Mutating a nanobody against a Persicobacter DinB family protein

The target is a DinB family protein from Persicobacter: MKALFEDIFQYHLQFNEMIGQQLKENNLLQGQEMQLYCHLLNAHQIWNARILHQAATPLHQLLDIDACFALNEQNHRETQEILAQRNLEQTIIYDNSTGDLFHHSLREILFHISNHHTHHRGQIAFMLRQQNVQPLPTDYIFYKRAQQSA

The starting binder is a nanobody, numbered sequentially rather than by an antibody scheme: QVQLQQSGGGLVQAGGSLRLSCAASGRLFSGAIIGWFRQAPGKEREFVGGIKVSRGKTTYADSVRGRFTISRDDAKATVYLQMNSLKPEDTAVYYCATIEEPGVPILGEDGAIWGQGTQVTVSS

Predicted structure:
């Protein structure tokens, strides 16, 4: 299970960088695409901070593109540290904005983070097509195929 | 610093009830998440239930839902675990836990402040 998550989060690191470069190269740093890009990175940092008992960034903060690249790298390092040192079946207890309380395993939370990245990259890819920018292939299988070519 | 002092527990027949207490000392109680966990001999520690003290909202593991209730007494900075309809499989050492840092909205077992534990034994 840990090895699978390590590989999946390596995929997210690389494909988040690819999408960020595409936004930068096409001068799409002021629109909804950039807002979603910041959001997916902020959401990942918030979960890492919760697990590590550290300060979190605001969910809706706007970052410049270089800060986004740095945050992507930081999120990756922190998640890999969590995977190396924590029991995936440990319970995480948290609340929402209305004060409702939930509990999930670390494994379920890591899956949510991964699924959240995929969800928002899909939205960004759709918006790129609307701007007549051909989105790069973002599916996980393309990451795995590229490993076989290396 | 937060310290957790547990009380209650003991031996009870199946179908019986017990109430465990977890008293917090030191820092702010009102912003905390307090979790209850248990560990049977030869088994891993498992989650039982938790409470967000400021709102009184609770969540429970499926194995105890409907039988166990968590409540609080703000004046005593104490949370309670009311255990009803006890079964032999509820036999374990019970622990309460919290996070030292106030305002953290998540309780991960690593880095938590743990109470000393109390034995609950349910005879058949």
């Amino acid at each position: 299970m840990k090895a699978l998550f390590e590989d999946i989060f390596q995929y997210h690191l690389q494909f988040n960088e690819m999408i960020g470069q595409q936004l930068k190269e096409n001068n799409l740093l002021q629109g909804q695409e950039m807002q979603l890009y910041c959001h997916l990175l902020n959401a990942h940092q918030i979960w890492n901070a919760r697990i590590l008992h550290q300060a979190a960034t605001p969910l809706h903060q706007l970052l410049d593109i270089d800060a986004c690249f740095a945050l992507n790298e930081q999120n990756h390092r922190e998640t890999q540290e969590i995977l190396a040192q924590r029991n995936l079946e440990q319970t995480i207890i948290y609340d929402n904005s209305t004060g409702d309380l939930f509990h999930h395993s670390l494994r379920e939370i890591l899956f949510h983070i991964s699924n959240h990245h995929t969800h928002h990259r899909g939205q960004i890819a759709f918006m790129l097509r609307q701007q007549n920018v051909q989105p790069l292939p973002t599916d996980y299988i393309f990451y795995k195929r590229a490993q076989q070519s290396a | 610093q937060v310290q957790l002092q547990q009380s209650g527990g003991g031996l009870v027949q199946a179908g019986g009830s017990l109430r465990l207490s977890c008293a917090a000392s030191g820092r702010l109680f009102s912003g905390a998440i307090i979790g209850w966990f248990r560990q049977a001999p030869g088994k891993e520690r498992e989650f039982v239930g938790g409470i967000k003290v400021s709102r009184g909202k609770t969540t429970y593991a499926d194995s105890v839902r409907g039988r166990f209730t968590i409540s609080r007494d703000d004046a005593k900075a104490t949370v309670y675990l009311q255990m009803n309809s006890l079964k032999p499989e509820d036999t374990a050492v019970y622990y309460c836990a919290t996070i030292e840092e106030p305002g953290v909205p998540i309780l991960g077992e690593d880095g938590a402040i743990w109470g000393q534990g109390t034995q609950v034994t349910v005879s058949s």

Every structure and binding effect described here is computed, not measured.

Problem 1. How does the starting binder respond to alanine in place of Pro105 and proline in place of Gly108, both in CDR3?

Solution. Predicted binding is improved, and this design becomes the baseline. Pro105 only grazes the target, whereas Ala105 forms a backbone hydrogen bond with target Asp95, plausibly because alanine has the amide hydrogen that proline lacks. Pro108 rests on target His53, where glycine made little contact, and binder Glu109 gains hydrogen bonds to target Gln90 and Thr91. Some packing is lost elsewhere, and neither mutation can be credited alone.

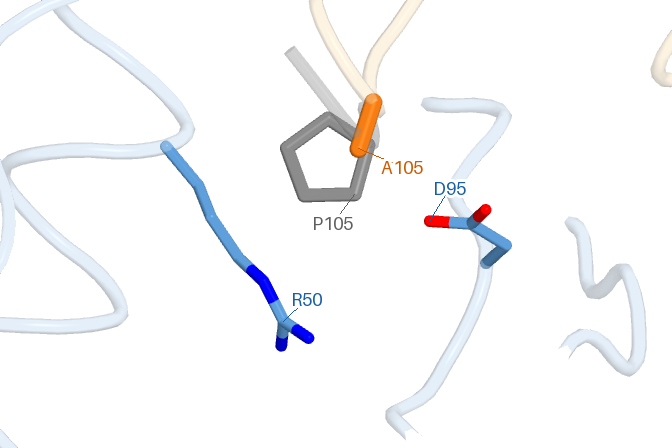
Alanine in place of Pro105 near target Arg50 and Asp95, with the old side chain gray, the new one orange and target residues blue. Each close-up shows one of several predicted models, with close polar atoms joined by dashes; a bond that most other predictions lack is treated as absent in the text.

Problem 2. What follows from serine in place of Lys57 in CDR2 and leucine in place of Ile106 in CDR3?

Solution. The pair is expected to enhance affinity and is carried forward. Position 57 trades a salt bridge with target Asp100 for a hydrogen bond to the backbone of target Gly99. Ile106 lies against target Arg50, Ile92 and Tyr94, while Leu106 packs and pairs backbones with target Ile93, taking over from binder Leu107. This shift may seat the loop better along the target strand.

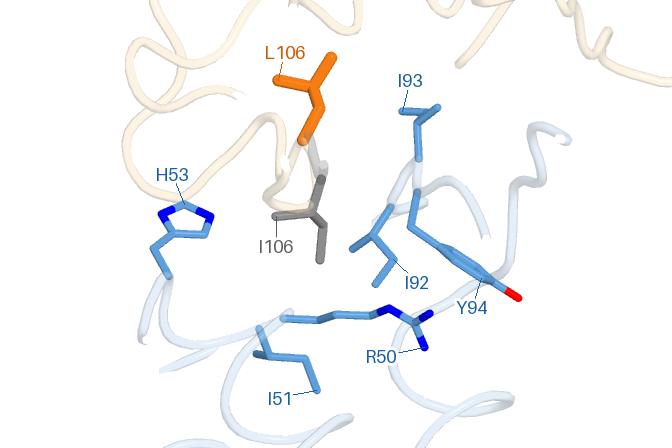
Leucine in place of Ile106, with target Arg50, Ile92, Ile93 and Tyr94.

Problem 3. How does the binder fare with arginine in place of Lys52, aspartate in place of Ile99 and proline in place of Val104?

Solution. These mutations are predicted to be beneficial together and join the baseline. In CDR2, Arg52 keeps the salt bridge to target Asp95, though not the packing. In CDR3, Asp99 largely withdraws from target His53, while Pro104 keeps valine's contact there and adds target Arg50. Proline may steady the loop, but its share of the gain is unknown.

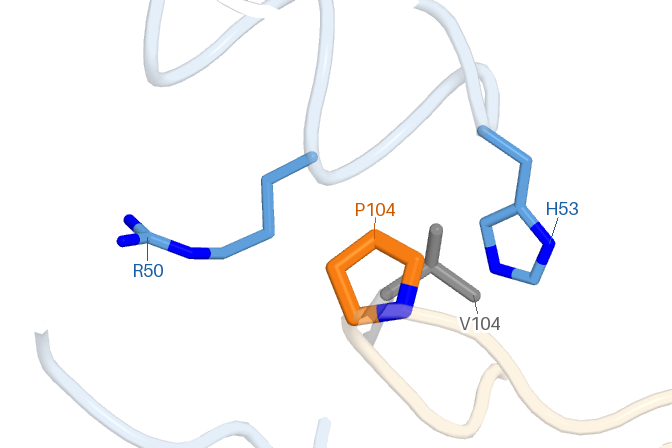
Proline in place of Val104, beside target Arg50 and His53.

Problem 4. What happens with aspartate in place of both Gly50 in CDR2 and Glu109 in CDR3?

Solution. Predicted binding is greatly reduced, so the baseline stands. The design cannot be placed reliably, leaving only the old contacts as clues. Asp109 may be too short to reproduce glutamate's contacts with target Asn87 and Gln90, and Asp50 may put a charge beside the hydrophobic target Leu101.

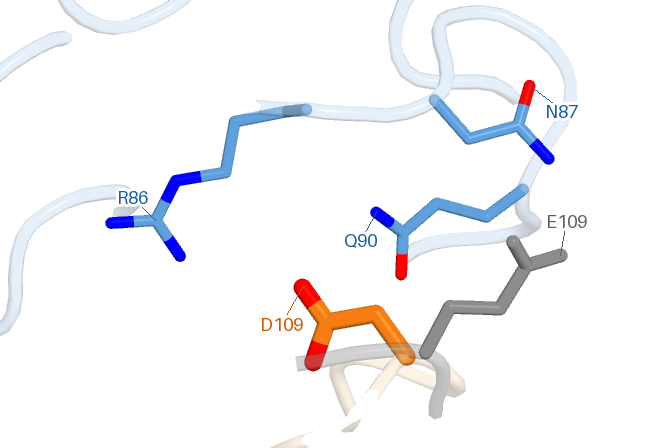
Aspartate in place of Glu109, laid onto the baseline pose near target Arg86, Asn87 and Gln90.

Problem 5. What if CDR3 has valine in place of Pro104, serine in place of Ala105 and glycine in place of Pro108?

Solution. The combination is expected to reduce affinity and is dropped. Val104 loses packing against target His53. Ser105 gains a hydrogen bond to the backbone of target Arg50 but leaves target Tyr94, and Gly108 exchanges packing on target Thr91 for a backbone hydrogen bond. Lost packing and a floppier loop may outweigh the new bonds.

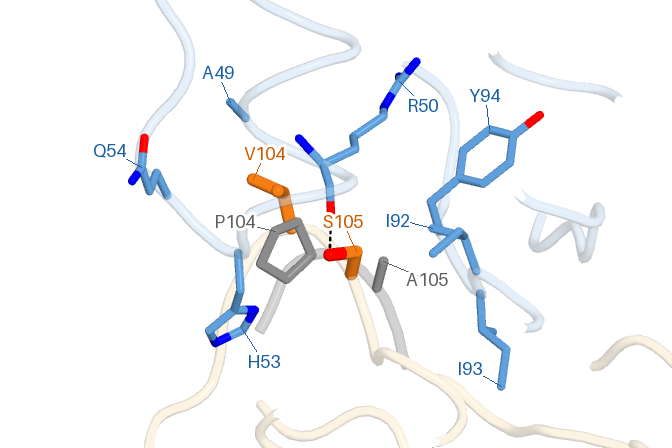
Serine in place of Ala105 and valine in place of Pro104, with target Arg50, His53 and Tyr94.

Problem 6. What do lysine in place of Arg55, valine in place of Leu106 and phenylalanine in place of Leu107 do to the binder?

Solution. They are predicted to be strongly deleterious and are not kept. Lys55 touches target Gly99 as arginine does. The shorter Val106 retains the backbone bond to target Ile93 but loses the packing. Phe107 stays on target Ile92 while turning from Ile51 toward Arg86 and Gln90. Binder Pro104, Pro108 and Glu109 also lose contacts, suggesting a wider disturbance of CDR3.

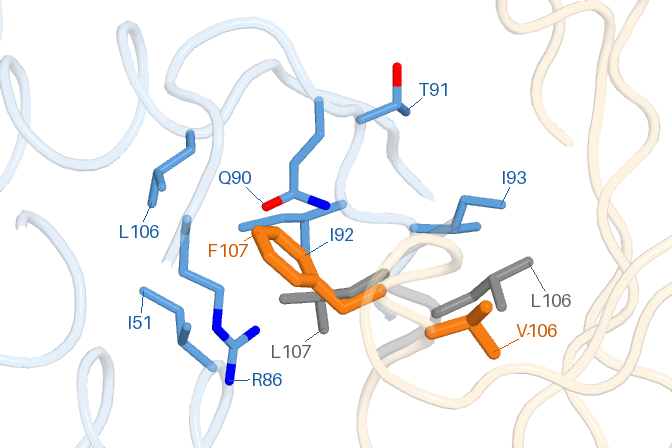
Phenylalanine in place of Leu107 and valine in place of Leu106 in the binder, with target Ile51, Arg86, Ile92 and Ile93.

Problem 7. How does a binder with lysine in place of Thr58, phenylalanine in place of Leu107 and tyrosine in place of Asp110 compare?

Solution. Its predicted binding is sharply reduced, and the baseline remains. Position 58 is peripheral either way, and Phe107 keeps leucine's partners while adding target Arg86 and Gln90. Tyr110 still leans on target Arg86 but forfeits the salt bridge to it and the hydrogen bond to target Gln90, so the missing charge is a likely contributor.

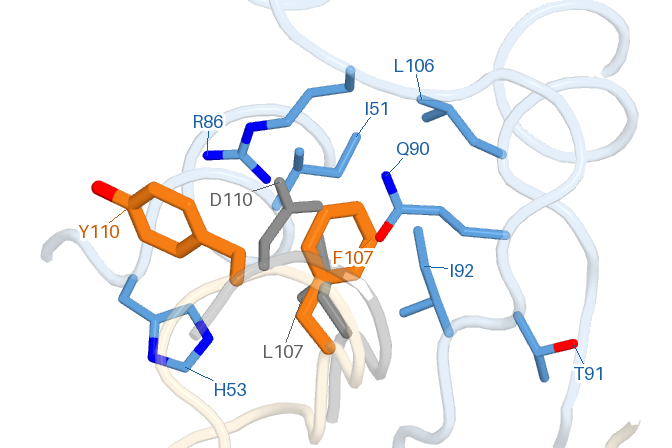
Phenylalanine in place of Leu107 and tyrosine in place of Asp110, near target Ile51, Arg86 and Gln90.

Problem 8. What if the binder carries tryptophan in place of Arg52, methionine in place of Thr59 and glutamate in place of Pro104?

Solution. This set is expected to reduce affinity greatly and is discarded. No dependable bound structure emerges. Presumably it matters that tryptophan cannot form a salt bridge with target Asp95, methionine lacks threonine's hydroxyl for bonding to target His103, and glutamate removes the ring lying against target Arg50 and His53.

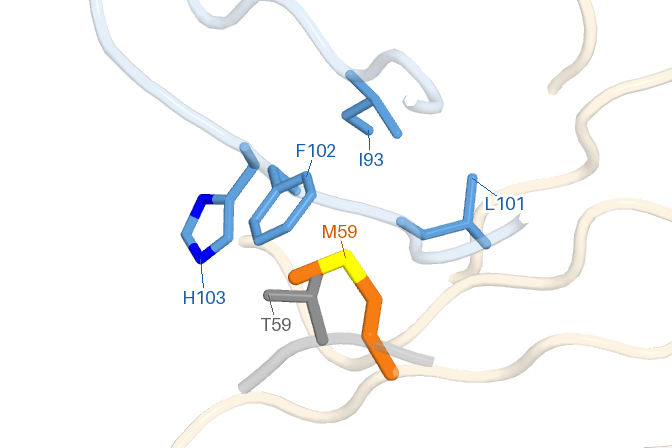
Methionine in place of Thr59, with target Leu101, Phe102 and His103.

Problem 9. What results from giving the binder tryptophan in place of Arg52, phenylalanine in place of Leu106 and glutamate in place of Pro108?

Solution. Predicted binding is much reduced, leaving the baseline as it is. Trp52 spreads over target Asp95, Gly99 and Leu101, but the salt bridge is gone. Phe106 loses the backbone pairing with target Ile93, and Glu108 only brushes target Thr91. CDR3 appears to loosen from the target strand.

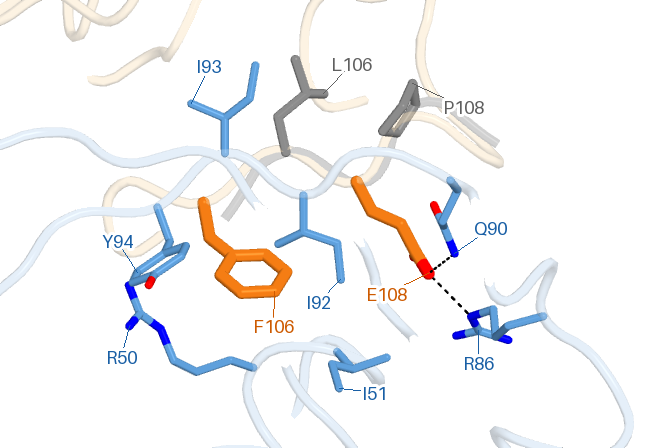
Phenylalanine in place of Leu106 and glutamate in place of Pro108 near target Gln90, Ile92 and Ile93, with the old binder laid onto the new pose.

Problem 10. How do asparagine in place of Gly103 and tryptophan in place of Leu106 perform in CDR3?

Solution. The pair is predicted to be deleterious and is set aside. Asn103 makes no lasting contact. Trp106 reaches target Trp47, Arg50, Ile51, Ile92 and Tyr94, but the pairing with target Ile93 passes back to binder Leu107, and binder Pro104 and Ala105 lose their hold on target His53. The large ring seems to gain its contacts at its neighbors' expense.

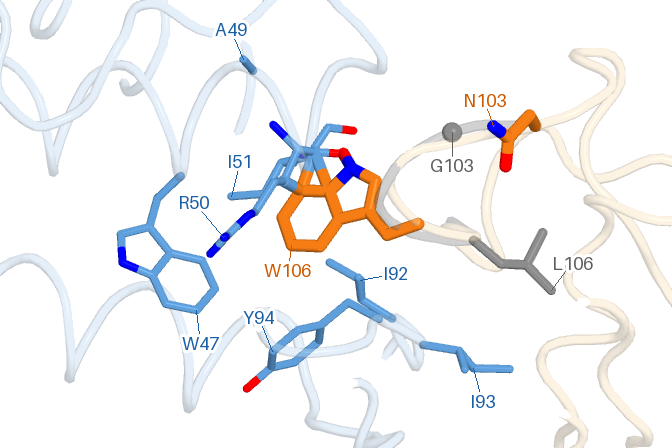
Tryptophan in place of Leu106 and asparagine in place of Gly103 near target Trp47, Arg50 and Tyr94, with the old binder laid onto the new pose.

Problem 11. What is the effect of phenylalanine in place of Gly50 and alanine in place of Thr59, both in CDR2?

Solution. They are expected to reduce affinity substantially, so neither is retained. Phe50 gains packing on target Ile93 and Leu101 but may crowd binder Ile33, which loses its contact with that isoleucine. Ala59 still touches target Leu101 but gives up target Phe102 and His103, hydrogen bond included.

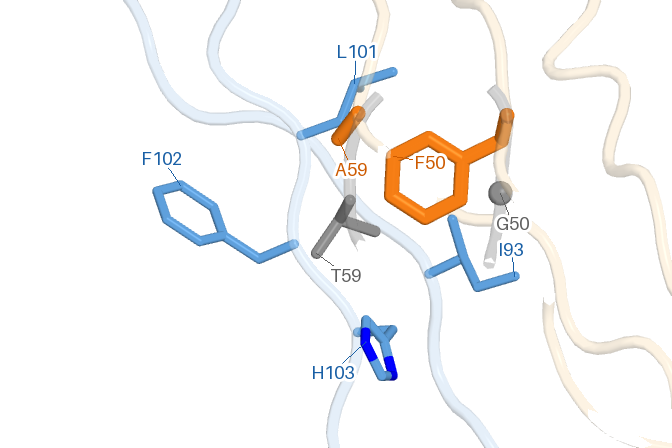
Alanine in place of Thr59 and phenylalanine in place of Gly50, with target Ile93, Leu101 and His103.

Problem 12. What about phenylalanine in place of Ile33 in CDR1, with serine in place of Thr59 in CDR2?

Solution. Predicted binding is greatly reduced, and the baseline holds. Phe33 extends beyond target Ile93 to Tyr94, Asp95 and Leu101. Ser59 keeps the hydrogen bond to target His103 but, lacking a methyl group, no longer packs there. CDR3 loses contacts with target Gln90 and Thr91, perhaps because the bulky ring shifts the binder.

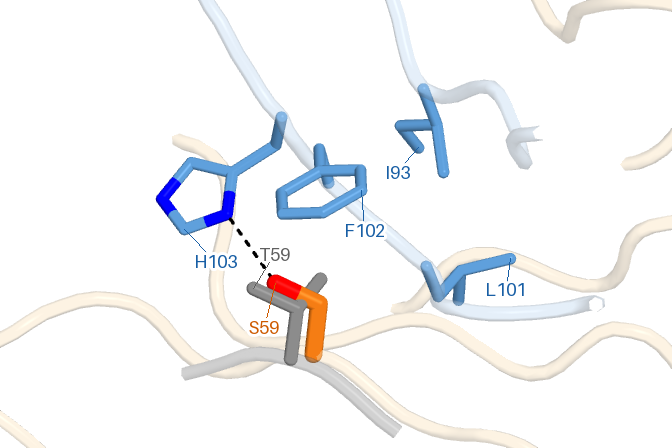
Serine in place of Thr59, beside target Leu101, Phe102 and His103.

Problem 13. What happens when CDR3 takes glycine in place of Asp99 and leucine in place of both Glu109 and Asp110?

Solution. The mutations are predicted to be highly deleterious and are left out. Position 99 has little contact to lose. The leucines preserve packing on target Arg86 and Asn87, but the salt bridge and the hydrogen bonds to target Asn87 and Gln90 vanish. This polar patch probably needs polar partners.

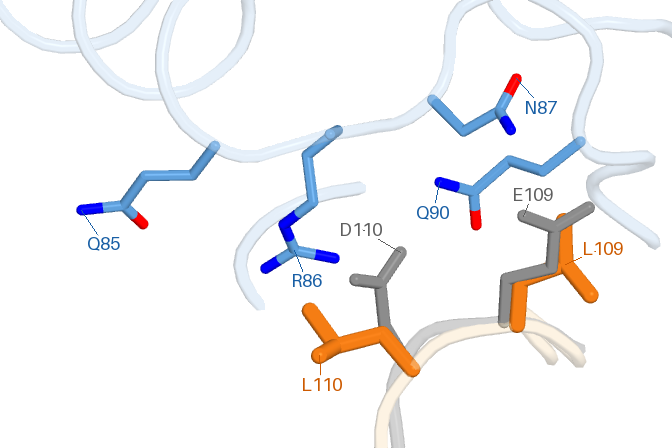
Leucine in place of both Glu109 and Asp110, with target Arg86, Asn87 and Gln90.

Problem 14. How does the binder respond to glutamine in place of Thr59 and tyrosine in place of Pro104?

Solution. Predicted binding is reduced, so the design is not adopted. Gln59 bonds to the backbone of target Leu101 but leaves Phe102 and His103. Tyr104 abandons target Arg50 and His53 and merely skims Gln54 and Ala55. A new hydrogen bond from binder Asp99 to target His53 apparently does not compensate.

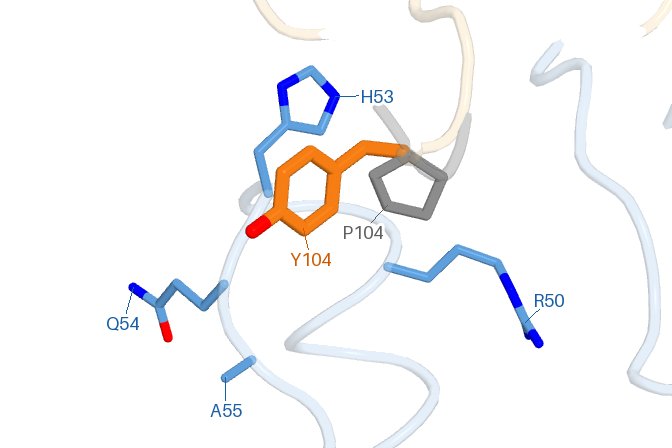
Tyrosine in place of Pro104, with target Arg50, His53, Gln54 and Ala55.

Problem 15. What if the binder has asparagine in place of Gly31, phenylalanine in place of Asp99 and tyrosine in place of Gly111?

Solution. This combination is expected to reduce affinity sharply and is not kept. Asn31 in CDR1, like glycine, has no stable contact. Phe99 settles on target His53 and Tyr111 on target Arg86, but binder Pro104 and Ala105 lose contacts with that histidine, and binder Pro108 leaves target Thr91. The added rings may displace CDR3.

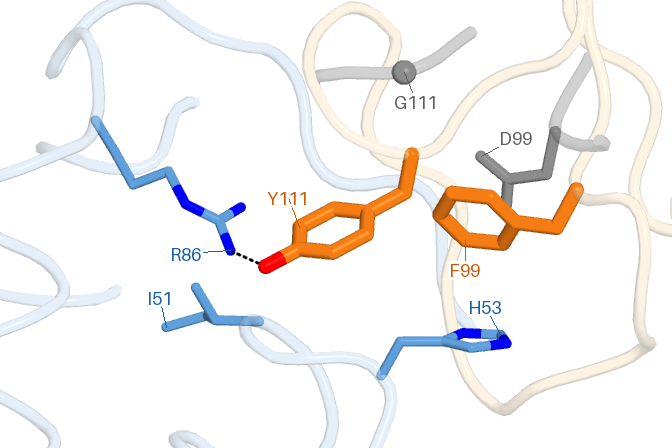
Tyrosine in place of Gly111 and phenylalanine in place of Asp99, near target His53 and Arg86.

The best design is the third, which carries the mutations of Problems 1 to 3 and has greatly improved predicted binding over the start, with a confidently modelled interface: QVQLQQSGGGLVQAGGSLRLSCAASGRLFSGAIIGWFRQAPGKEREFVGGIRVSRGSTTYADSVRGRFTISRDDAKATVYLQMNSLKPEDTAVYYCATDEEPGPALLPEDGAIWGQGTQVTVSS

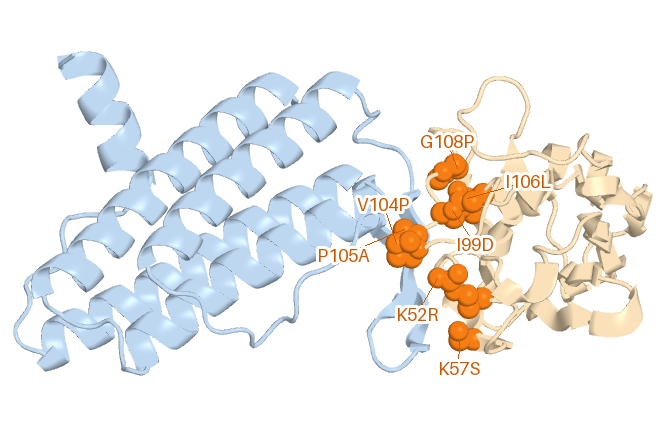
The final complex, with the target pale blue, the binder pale orange and side chains that differ from the start as orange spheres.

The predictions favor a CDR3 fitted along the target strand from Thr91 to Asp95, although every design combines mutations, so individual preferences are inferences. Binder Leu106 pairs backbones with target Ile93, and binder Leu107 covers target Ile51 and Ile92. Compact residues flank them: Pro104 and Ala105 against target Arg50 and His53, and Pro108 against target Thr91. The acidic binder residues Glu109 and Asp110 suit target Arg86, Asn87 and Gln90.

Elsewhere, the predictions favor a positive charge at binder position 52 for target Asp95, serine at 57 for the backbone of target Gly99, and threonine at 59 to both pack and hydrogen bond with target His103. Binder Ile33 and framework Phe47 give target Ile93 hydrophobic cover. The predictions argue against removing these charges or prolines, replacing binder Thr59, or adding aromatic bulk, whose new contacts repeatedly come with the loss of existing ones.